# Editing a minibinder against an Actinomycetota polyketide cyclase / dehydrase

The target is a polyketide cyclase / dehydrase and lipid transport protein from Actinomycetota.

Target sequence: MDRFTEQRRADAPIEDCWDVLVSPDDAPRWAPFVSRASASGDPGVSRRLTVTGSLLGMTMDVEQTVDVWDAPTAYGWRMASPFPVRLRVELVEVDPATTDVEATLEVALDRLPVGRRIAGATIRRQIARSADNLVALVEGRTP

Starting binder sequence: HKFTEKDLQMVRQATKDVAALFEKGEGSYSNQKASLRGILEILEAMLRGKPTEKAVAVYNFAADLLDIVKEASEELKAAGGKDNN

Structure prediction before any mutation:
Amino acid sequence: MDRFTEQRRADAPIEDCWDVLVSPDDAPRWAPFVSRASASGDPGVSRRLTVTGSLLGMTMDVEQTVDVWDAPTAYGWRMASPFPVRLRVELVEVDPATTDVEATLEVALDRLPVGRRIAGATIRRQIARSADNLVALVEGRTP
Amino acid sequence: HKFTEKDLQMVRQATKDVAALFEKGEGSYSNQKASLRGILEILEAMLRGKPTEKAVAVYNFAADLLDIVKEASEELKAAGGKDNN
Repeated sequence: MDRFTEQRRADAPIEDCWDVLVSPDDAPRWAPFVSRASASGDPGVSRRLTVTGSLLGMTMDVEQTVDVWDAPTAYGWRMASPFPVRLRVELVEVDPATTDVEATLEVALDRLPVGRRIAGATIRRQIARSADNLVALVEGRTP
Repeated sequence: HKFTEKDLQMVRQATKDVAALFEKGEGSYSNQKASLRGILEILEAMLRGKPTEKAVAVYNFAADLLDIVKEASEELKAAGGKDNN
């Protein structure tokens, strides 16, 4: 698994960041990989996420399982198919109006249908865009 | 002109072919950039006709690849190297 980490500081309260982060309805607004997302099950660990998204010119439907839910500080999910992916996001309150965001994505790059150089560059660009858009969205800007 | 699903898959394959050349370090960044700009023009025409999710996905792939090739080209230039062609 290859690891990609992005850090940002958001001018928003930690609860506002959390609410956007864990909302499937908001995911298409900040994650360019995602066109639609929905959840089944109660909020928390074991919640299933059904996601329609795209990568490397292909559209796909995937299922993700929430495996980290420590509100409002840590959220994460994993998927196994079509290839292993794990996301973990940690939120740290800097002050009541400011939150540090750390997103870590783990991806099995060798399972992607392109070479590792392109795969790595694509994933790095996509997580960076997602982080920028998330910050913009929680700050009340259009991403 | 009406674009088909087969046309979209041909454009996707062309984008993958440029990706393979870039990965192998074959050809020139200048030629790869030119190819990707042509691919993007076709995709823009497709999207003006019918903005499907599949066409958007291929457009985003080609656009990202063009940026990746541009960054590699600028890194080579900054290191004092020359493009192959």

Structures and outcomes alike are computed, not measured, with each edit's effect inferred from how a predictive model rates the interface.

## Round 1: E23R

The starting design is the first baseline. Its Glu23, in helix 1, lies against target Gly115 and Arg117 and hydrogen-bonds to the backbone of Arg116, Arg117 and Ile118. E23R reverses its charge.

Predicted binding is much weaker, and the edit is dropped. The model cannot place the variant reliably. Target residues 116 to 118 begin a helix, where exposed backbone NH groups welcome a carboxylate. Arginine cannot accept their hydrogen bonds and is probably also repelled by the target's arginines.

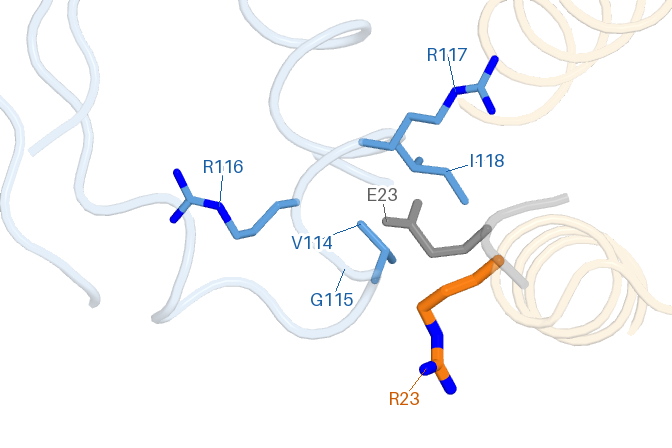
E23R beside target Val114 to Ile118, with the old side chain in gray, the new one in orange and target residues in blue. In every panel, a dashed line is a polar contact in that particular model; the text counts only contacts that most of the models share.

## Round 2: G49E

G49E adds an acidic side chain to binder helix 2, where Gly49 has no consistent contact with the target.

The edit is predicted to be neutral and is not kept. Glu49 finds no lasting partner on the target either, so the position seems to lie outside the interface.

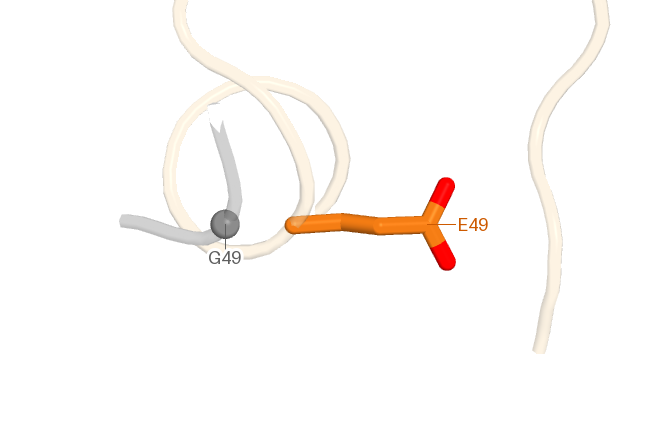
G49E, with no target residue near enough to be drawn.

## Round 3: L65H

Leu65, in binder helix 3, rests against target Ile118. L65H trades it for a polar ring.

This is computed to be highly unfavorable, so leucine stays. No trustworthy arrangement of the complex emerges. Histidine is plausibly a poor match for the hydrophobic Ile118, since burying its ring nitrogens without hydrogen-bond partners is costly.

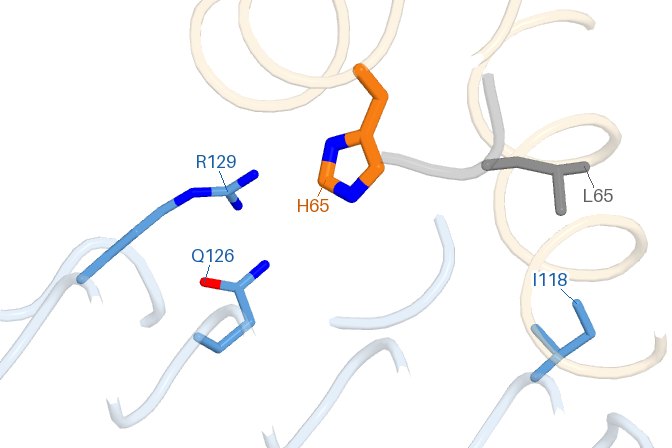
L65H laid onto the baseline's pose, with target Ile118, Gln126 and Arg129.

## Round 4: F61A

F61A removes the aromatic ring of binder Phe61, a helix 3 residue that covers target loop residues Leu56 and Gly57.

The variant is inferior by the score and is set aside. Its position on the target is uncertain. Glycine leaves the loop's backbone open to a broad, flat side chain, and alanine is probably too short to cover that surface or reach Leu56.

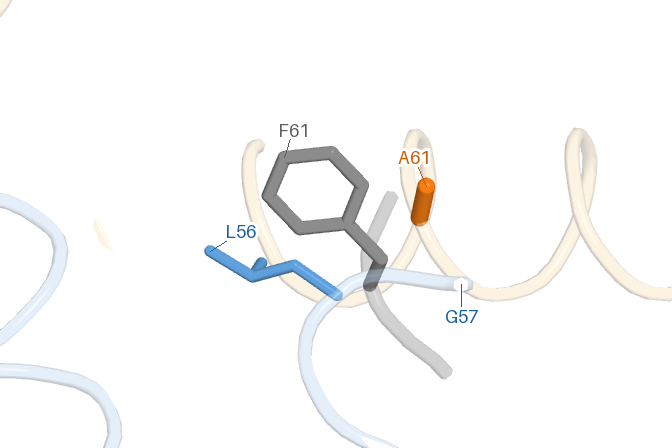
F61A next to target Leu56 and Gly57.

## Round 5: V58P

Binder Val58 only grazes target Gly57. V58P puts a proline at this point in helix 3.

The edit is predicted to diminish binding sharply, and the baseline stands. The model settles on no clear binding mode. Losing so faint a contact hardly explains this; more likely proline, which lacks a backbone NH, distorts a helix that carries much of the interface.

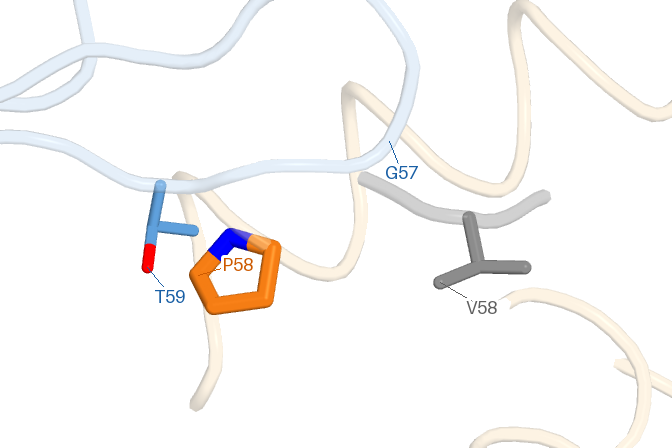
V58P superimposed on the baseline's pose, with target Gly57 and Thr59.

## Round 6: E23M

E23M replaces binder Glu23, the hydrogen-bond partner of the target backbone at Arg116 to Ile118, with a flexible, uncharged side chain of similar length.

Predicted binding is weaker, so glutamate remains. There is no dependable complex from which to read new contacts. Methionine could fill about the same space, which suggests that the carboxylate matters more here than bulk.

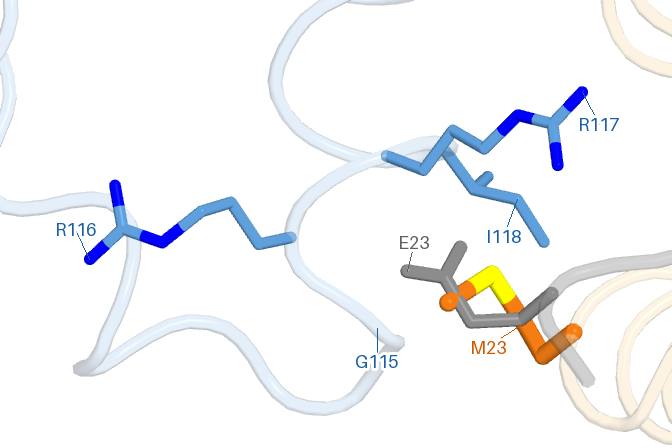
E23M with target Gly115, Arg116, Arg117 and Ile118.

## Round 7: A19L

Ala19, in binder helix 1, sits just within reach of target Ile118. A19L enlarges it while keeping it hydrophobic.

The change is predicted to be strongly deleterious and is discarded. The binder no longer docks convincingly. A light contact need not mean spare room, and leucine may crowd Ile118 or the binder's own neighboring side chains.

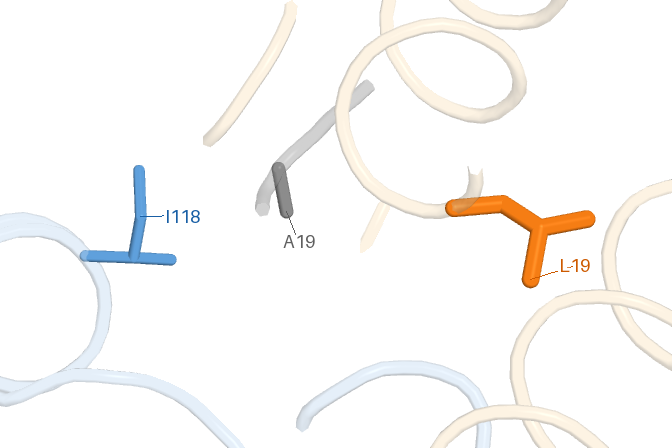
A19L laid onto the baseline's pose beside target Ile118.

## Round 8: D64A

In helix 3, binder Asp64 hydrogen-bonds to target Gln126 and forms a salt bridge with Arg129. D64A cuts it back to a methyl group.

By the score the variant is far inferior, and aspartate is retained. The modelled placement is unreliable. Alanine can make neither polar interaction, so the binder presumably loses an anchor on the arginine-rich target helix.

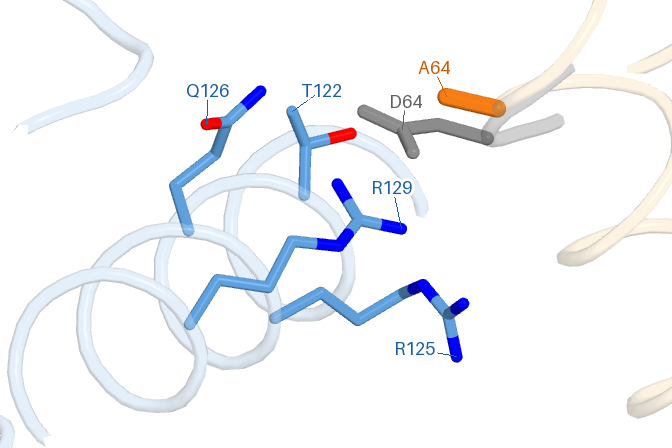
D64A overlaid on the baseline's pose, with target Thr122, Arg125, Gln126 and Arg129.

## Round 9: E23K

E23K puts an amine where binder Glu23 offers a carboxylate to the backbone of target Arg116, Arg117 and Ile118.

Predicted binding is far weaker, and the edit is rejected. No well-defined complex results. Like arginine, lysine probably fails because it brings a positive hydrogen-bond donor to a site that is already positive and rich in donors.

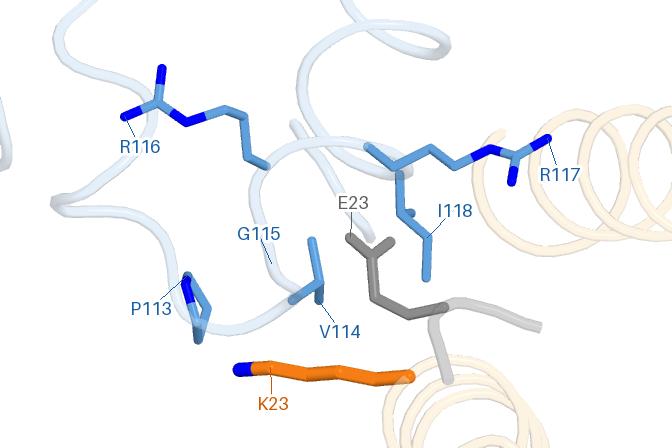
E23K alongside target Pro113 to Ile118.

## Round 10: K54A

Binder Lys54, in helix 3, makes only glancing contact with target Thr59. K54A removes its charge and most of its length.

The result is computed to be very unfavorable, so lysine stays. The model loses confidence in where the binder sits, which the old contact does not explain. Lys54 might support the binder's own fold or charge balance, but that is a guess.

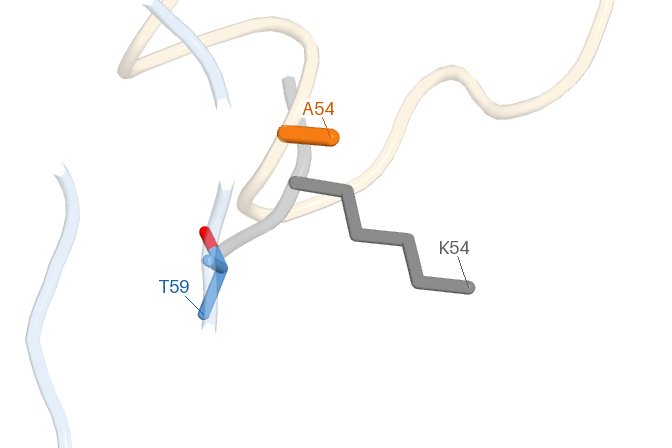
K54A near target Thr59.

## Round 11: D67G

D67G deletes the side chain of binder Asp67, in helix 3, which leans on target Arg125 and forms a salt bridge with it.

Predicted binding is essentially unchanged, and the baseline keeps aspartate. Gly67 hardly reaches Arg125. The lost salt bridge may be dispensable because, in the baseline, binder Glu71 also pairs with that arginine.

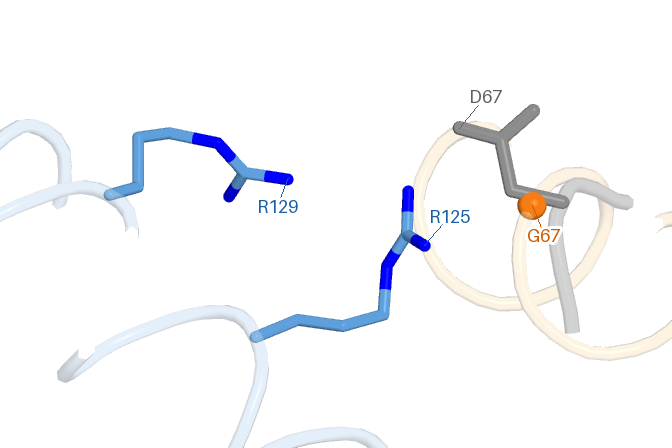
D67G with target Arg125 and Arg129.

## Round 12: E23L

Binder Glu23 caps the target helix at Arg116 to Ile118 and touches Gly115. E23L substitutes a branched hydrophobic residue.

This is predicted to diminish binding greatly and is not adopted. The variant has no credible docked position. Although target Ile118 is close, any hydrophobic contact apparently cannot repay leaving the backbone NH groups without an acceptor.

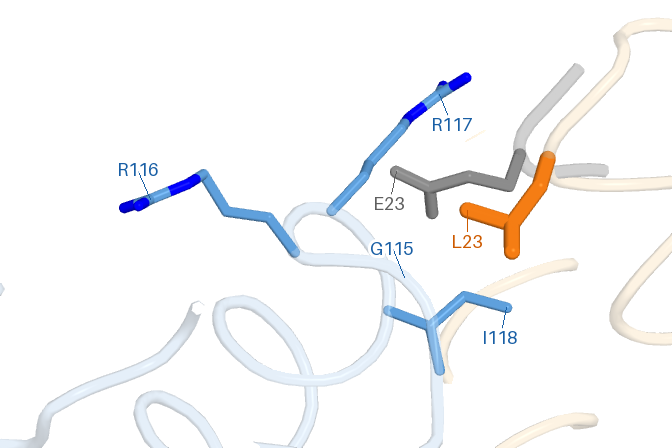
E23L beside target Gly115 to Ile118.

## Round 13: E23D

E23D shortens binder Glu23 by one methylene, keeping the carboxylate that hydrogen-bonds to the backbone of target Arg116, Arg117 and Ile118.

Predicted binding is stronger, and the variant becomes the baseline. Asp23 hydrogen-bonds to the backbone of target Gly115, Arg117 and Ile118 and nestles against Gly115 and Ile118. Binder Phe22 also gains a backbone hydrogen bond with target Arg117. Aspartate is a classic helix-capping residue, and its shorter, less flexible side chain may draw helix 1 into a closer fit.

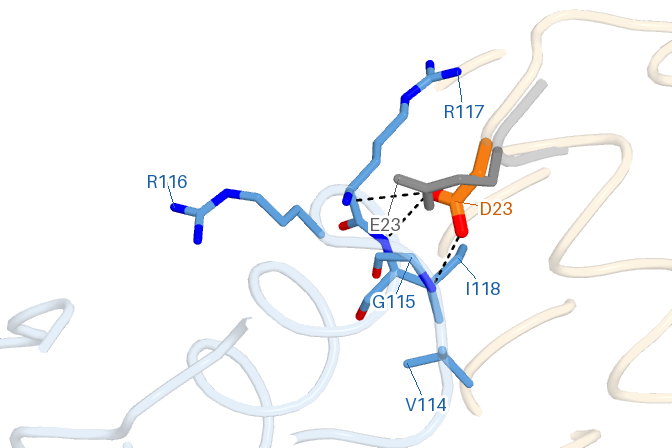
E23D with target Val114 to Ile118.

## Round 14: R12Y

In the current baseline, binder Arg12 of helix 1 hydrogen-bonds to the backbone of target Gly57. R12Y exchanges it for an aromatic residue.

The edit is predicted to be severely deleterious, so arginine remains. The model offers no secure placement. Arginine's long reach and multiple donors suit a loop's backbone carbonyls, whereas the rigid tyrosine probably cannot bring its hydroxyl to the same spot.

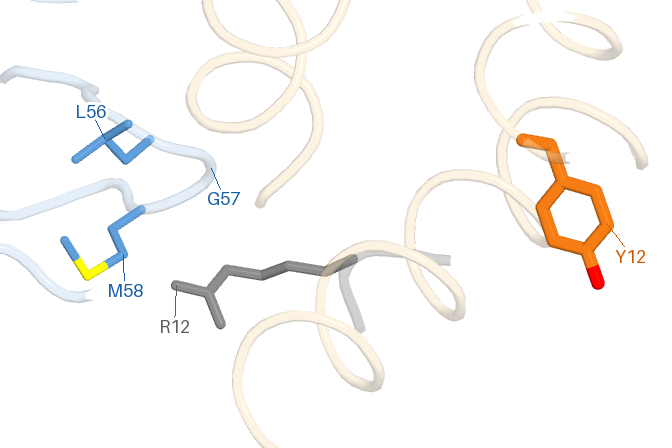
R12Y laid onto the baseline's pose, with target Leu56, Gly57 and Met58.

## Round 15: A72D

Binder Ala72, in helix 3, brushes target Arg117. A72D places a negative charge there.

The variant is inferior by the score and is not carried forward. Asp72 does form a salt bridge with Arg117, but binder Asp23 loses its hydrogen bond to target Gly115 and its packing against Ile118. Those shifts need not be the cause. Aspartate is also a poorer helix former than alanine, and the new salt bridge may not cover that cost.

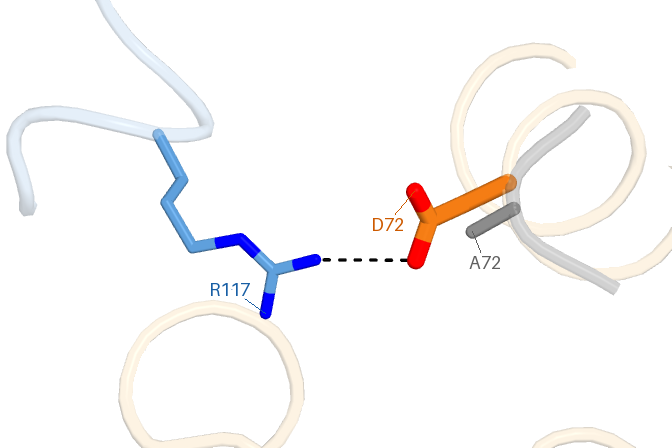
A72D next to target Arg117.

## Round 16: A19F

A19F introduces a large ring at binder Ala19, which in this baseline sits directly against target Ile118.

Predicted binding is much weaker, and alanine is kept. The complex is too uncertain to show new contacts. Together with A19L, this suggests that helix 1 passes too close to Ile118 to accommodate a bulky residue here.

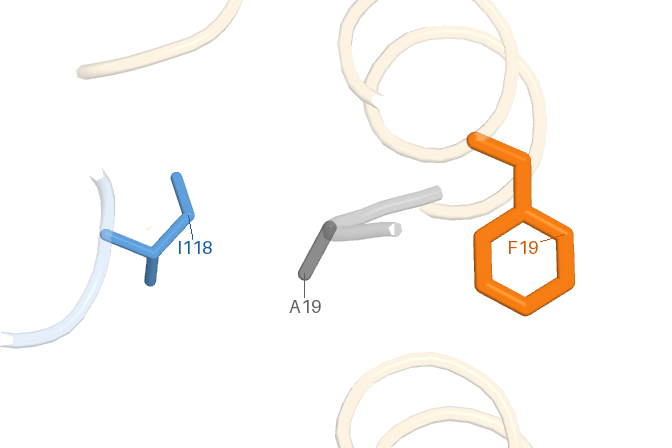
A19F superimposed on the baseline's pose beside target Ile118.

## Round 17: D23P

Binder Asp23 hydrogen-bonds to the backbone of target Gly115, Arg117 and Ile118. D23P replaces it with proline.

The edit is computed to be strongly unfavorable and is dropped. The model cannot dock this variant with any certainty. Proline has no side-chain acceptor for the target helix and may bend binder helix 1 as well, and this round cannot separate those effects.

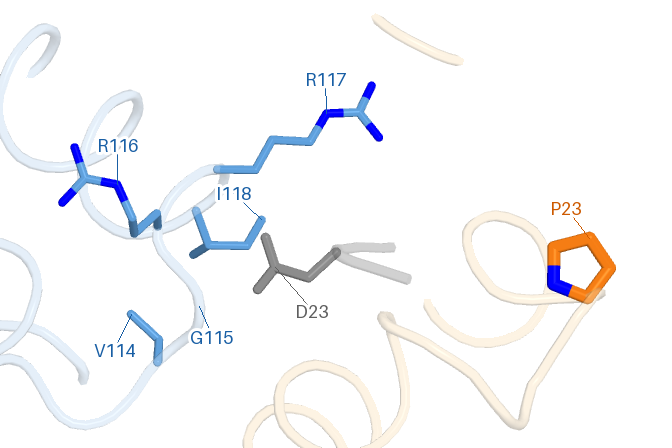
D23P overlaid on the baseline's pose, with target Val114 to Ile118.

## Round 18: L65V

L65V makes binder Leu65, which contacts target Ile118, smaller while keeping it nonpolar.

The edit is predicted to boost binding and joins E23D in the baseline. Val65 only skims Ile118, but binder Ile68 now meets that residue, and binder Arg12 regains a hydrogen bond to the backbone of target Leu56. Binder Asp23 swaps its hydrogen bond to the Gly115 backbone for one to the Arg116 backbone and stops packing against Ile118. The smaller side chain may let the whole binding face settle differently, without the polarity that histidine brings.

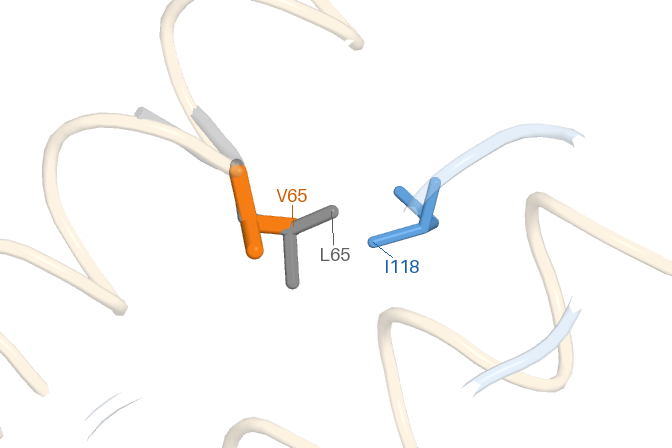
L65V beside target Ile118.

## Round 19: D64E

Binder Asp64 pairs with target Arg129 and hydrogen-bonds to Gln126. D64E lengthens it by one methylene.

The variant is superior by the score and becomes the baseline. Glu64 gives up the Gln126 hydrogen bond and forms salt bridges with target Arg125 and Arg129. Binder Asp67 no longer packs against Arg125, though their salt bridge persists. The extra reach probably lets the carboxylate sit between the arginines, consistent with the need for an acid that D64A suggests.

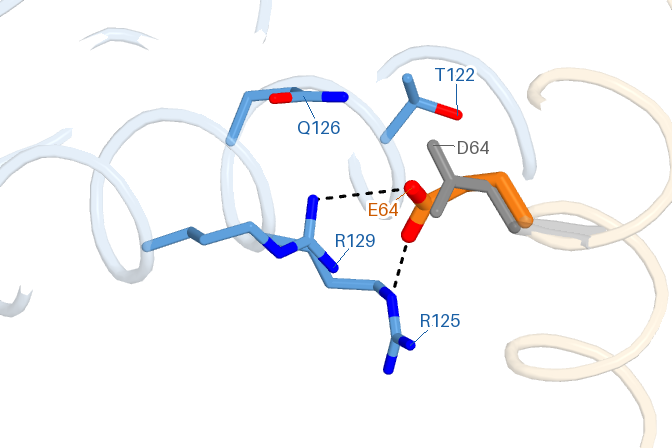
D64E with target Thr122, Arg125, Gln126 and Arg129.

## The final design: E23D/D64E/L65V

The best design overall carries E23D/D64E/L65V. Its predicted binding is much stronger than that of the starting design, and its interface is modelled with confidence.

Final binder sequence: HKFTEKDLQMVRQATKDVAALFDKGEGSYSNQKASLRGILEILEAMLRGKPTEKAVAVYNFAAEVLDIVKEASEELKAAGGKDNN

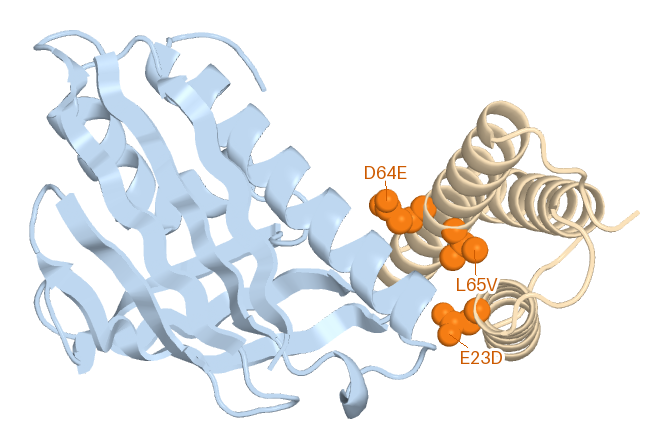
The whole final complex, with the target in pale blue, the binder in pale orange and the side chains changed by E23D/D64E/L65V as orange spheres.

## What this target wants from a binder

At the start of the target helix, Arg116 to Ile118, the predictions favor a carboxylate from binder position 23, with aspartate ahead of glutamate. Further along that helix they favor an acid at binder position 64, preferably a glutamate that reaches target Arg125 and Arg129. Binder Asp67 and Glu71 also pair with Arg125, though Asp67 appears dispensable.

Around target Ile118, the favored binder surface is nonpolar and closely fitted, with a small Ala19, valine in preference to leucine at 65, and packing from Phe22 and Ile68, neither of which is varied here. At the target loop from Leu56 to Met58, the predictions favor keeping binder Arg12 for backbone hydrogen bonds and Phe61 for aromatic cover, with Ala57 lying against target Gly57.

On the binder, they disfavor basic, hydrophobic or proline residues at 23, bulk at 19, histidine at 65, tyrosine at 12, proline at 58, and alanine at 54, 61 or 64. They also disfavor aspartate at 72, despite its added salt bridge. Every predicted gain here comes from keeping a side chain's chemistry and adjusting its size by a single carbon.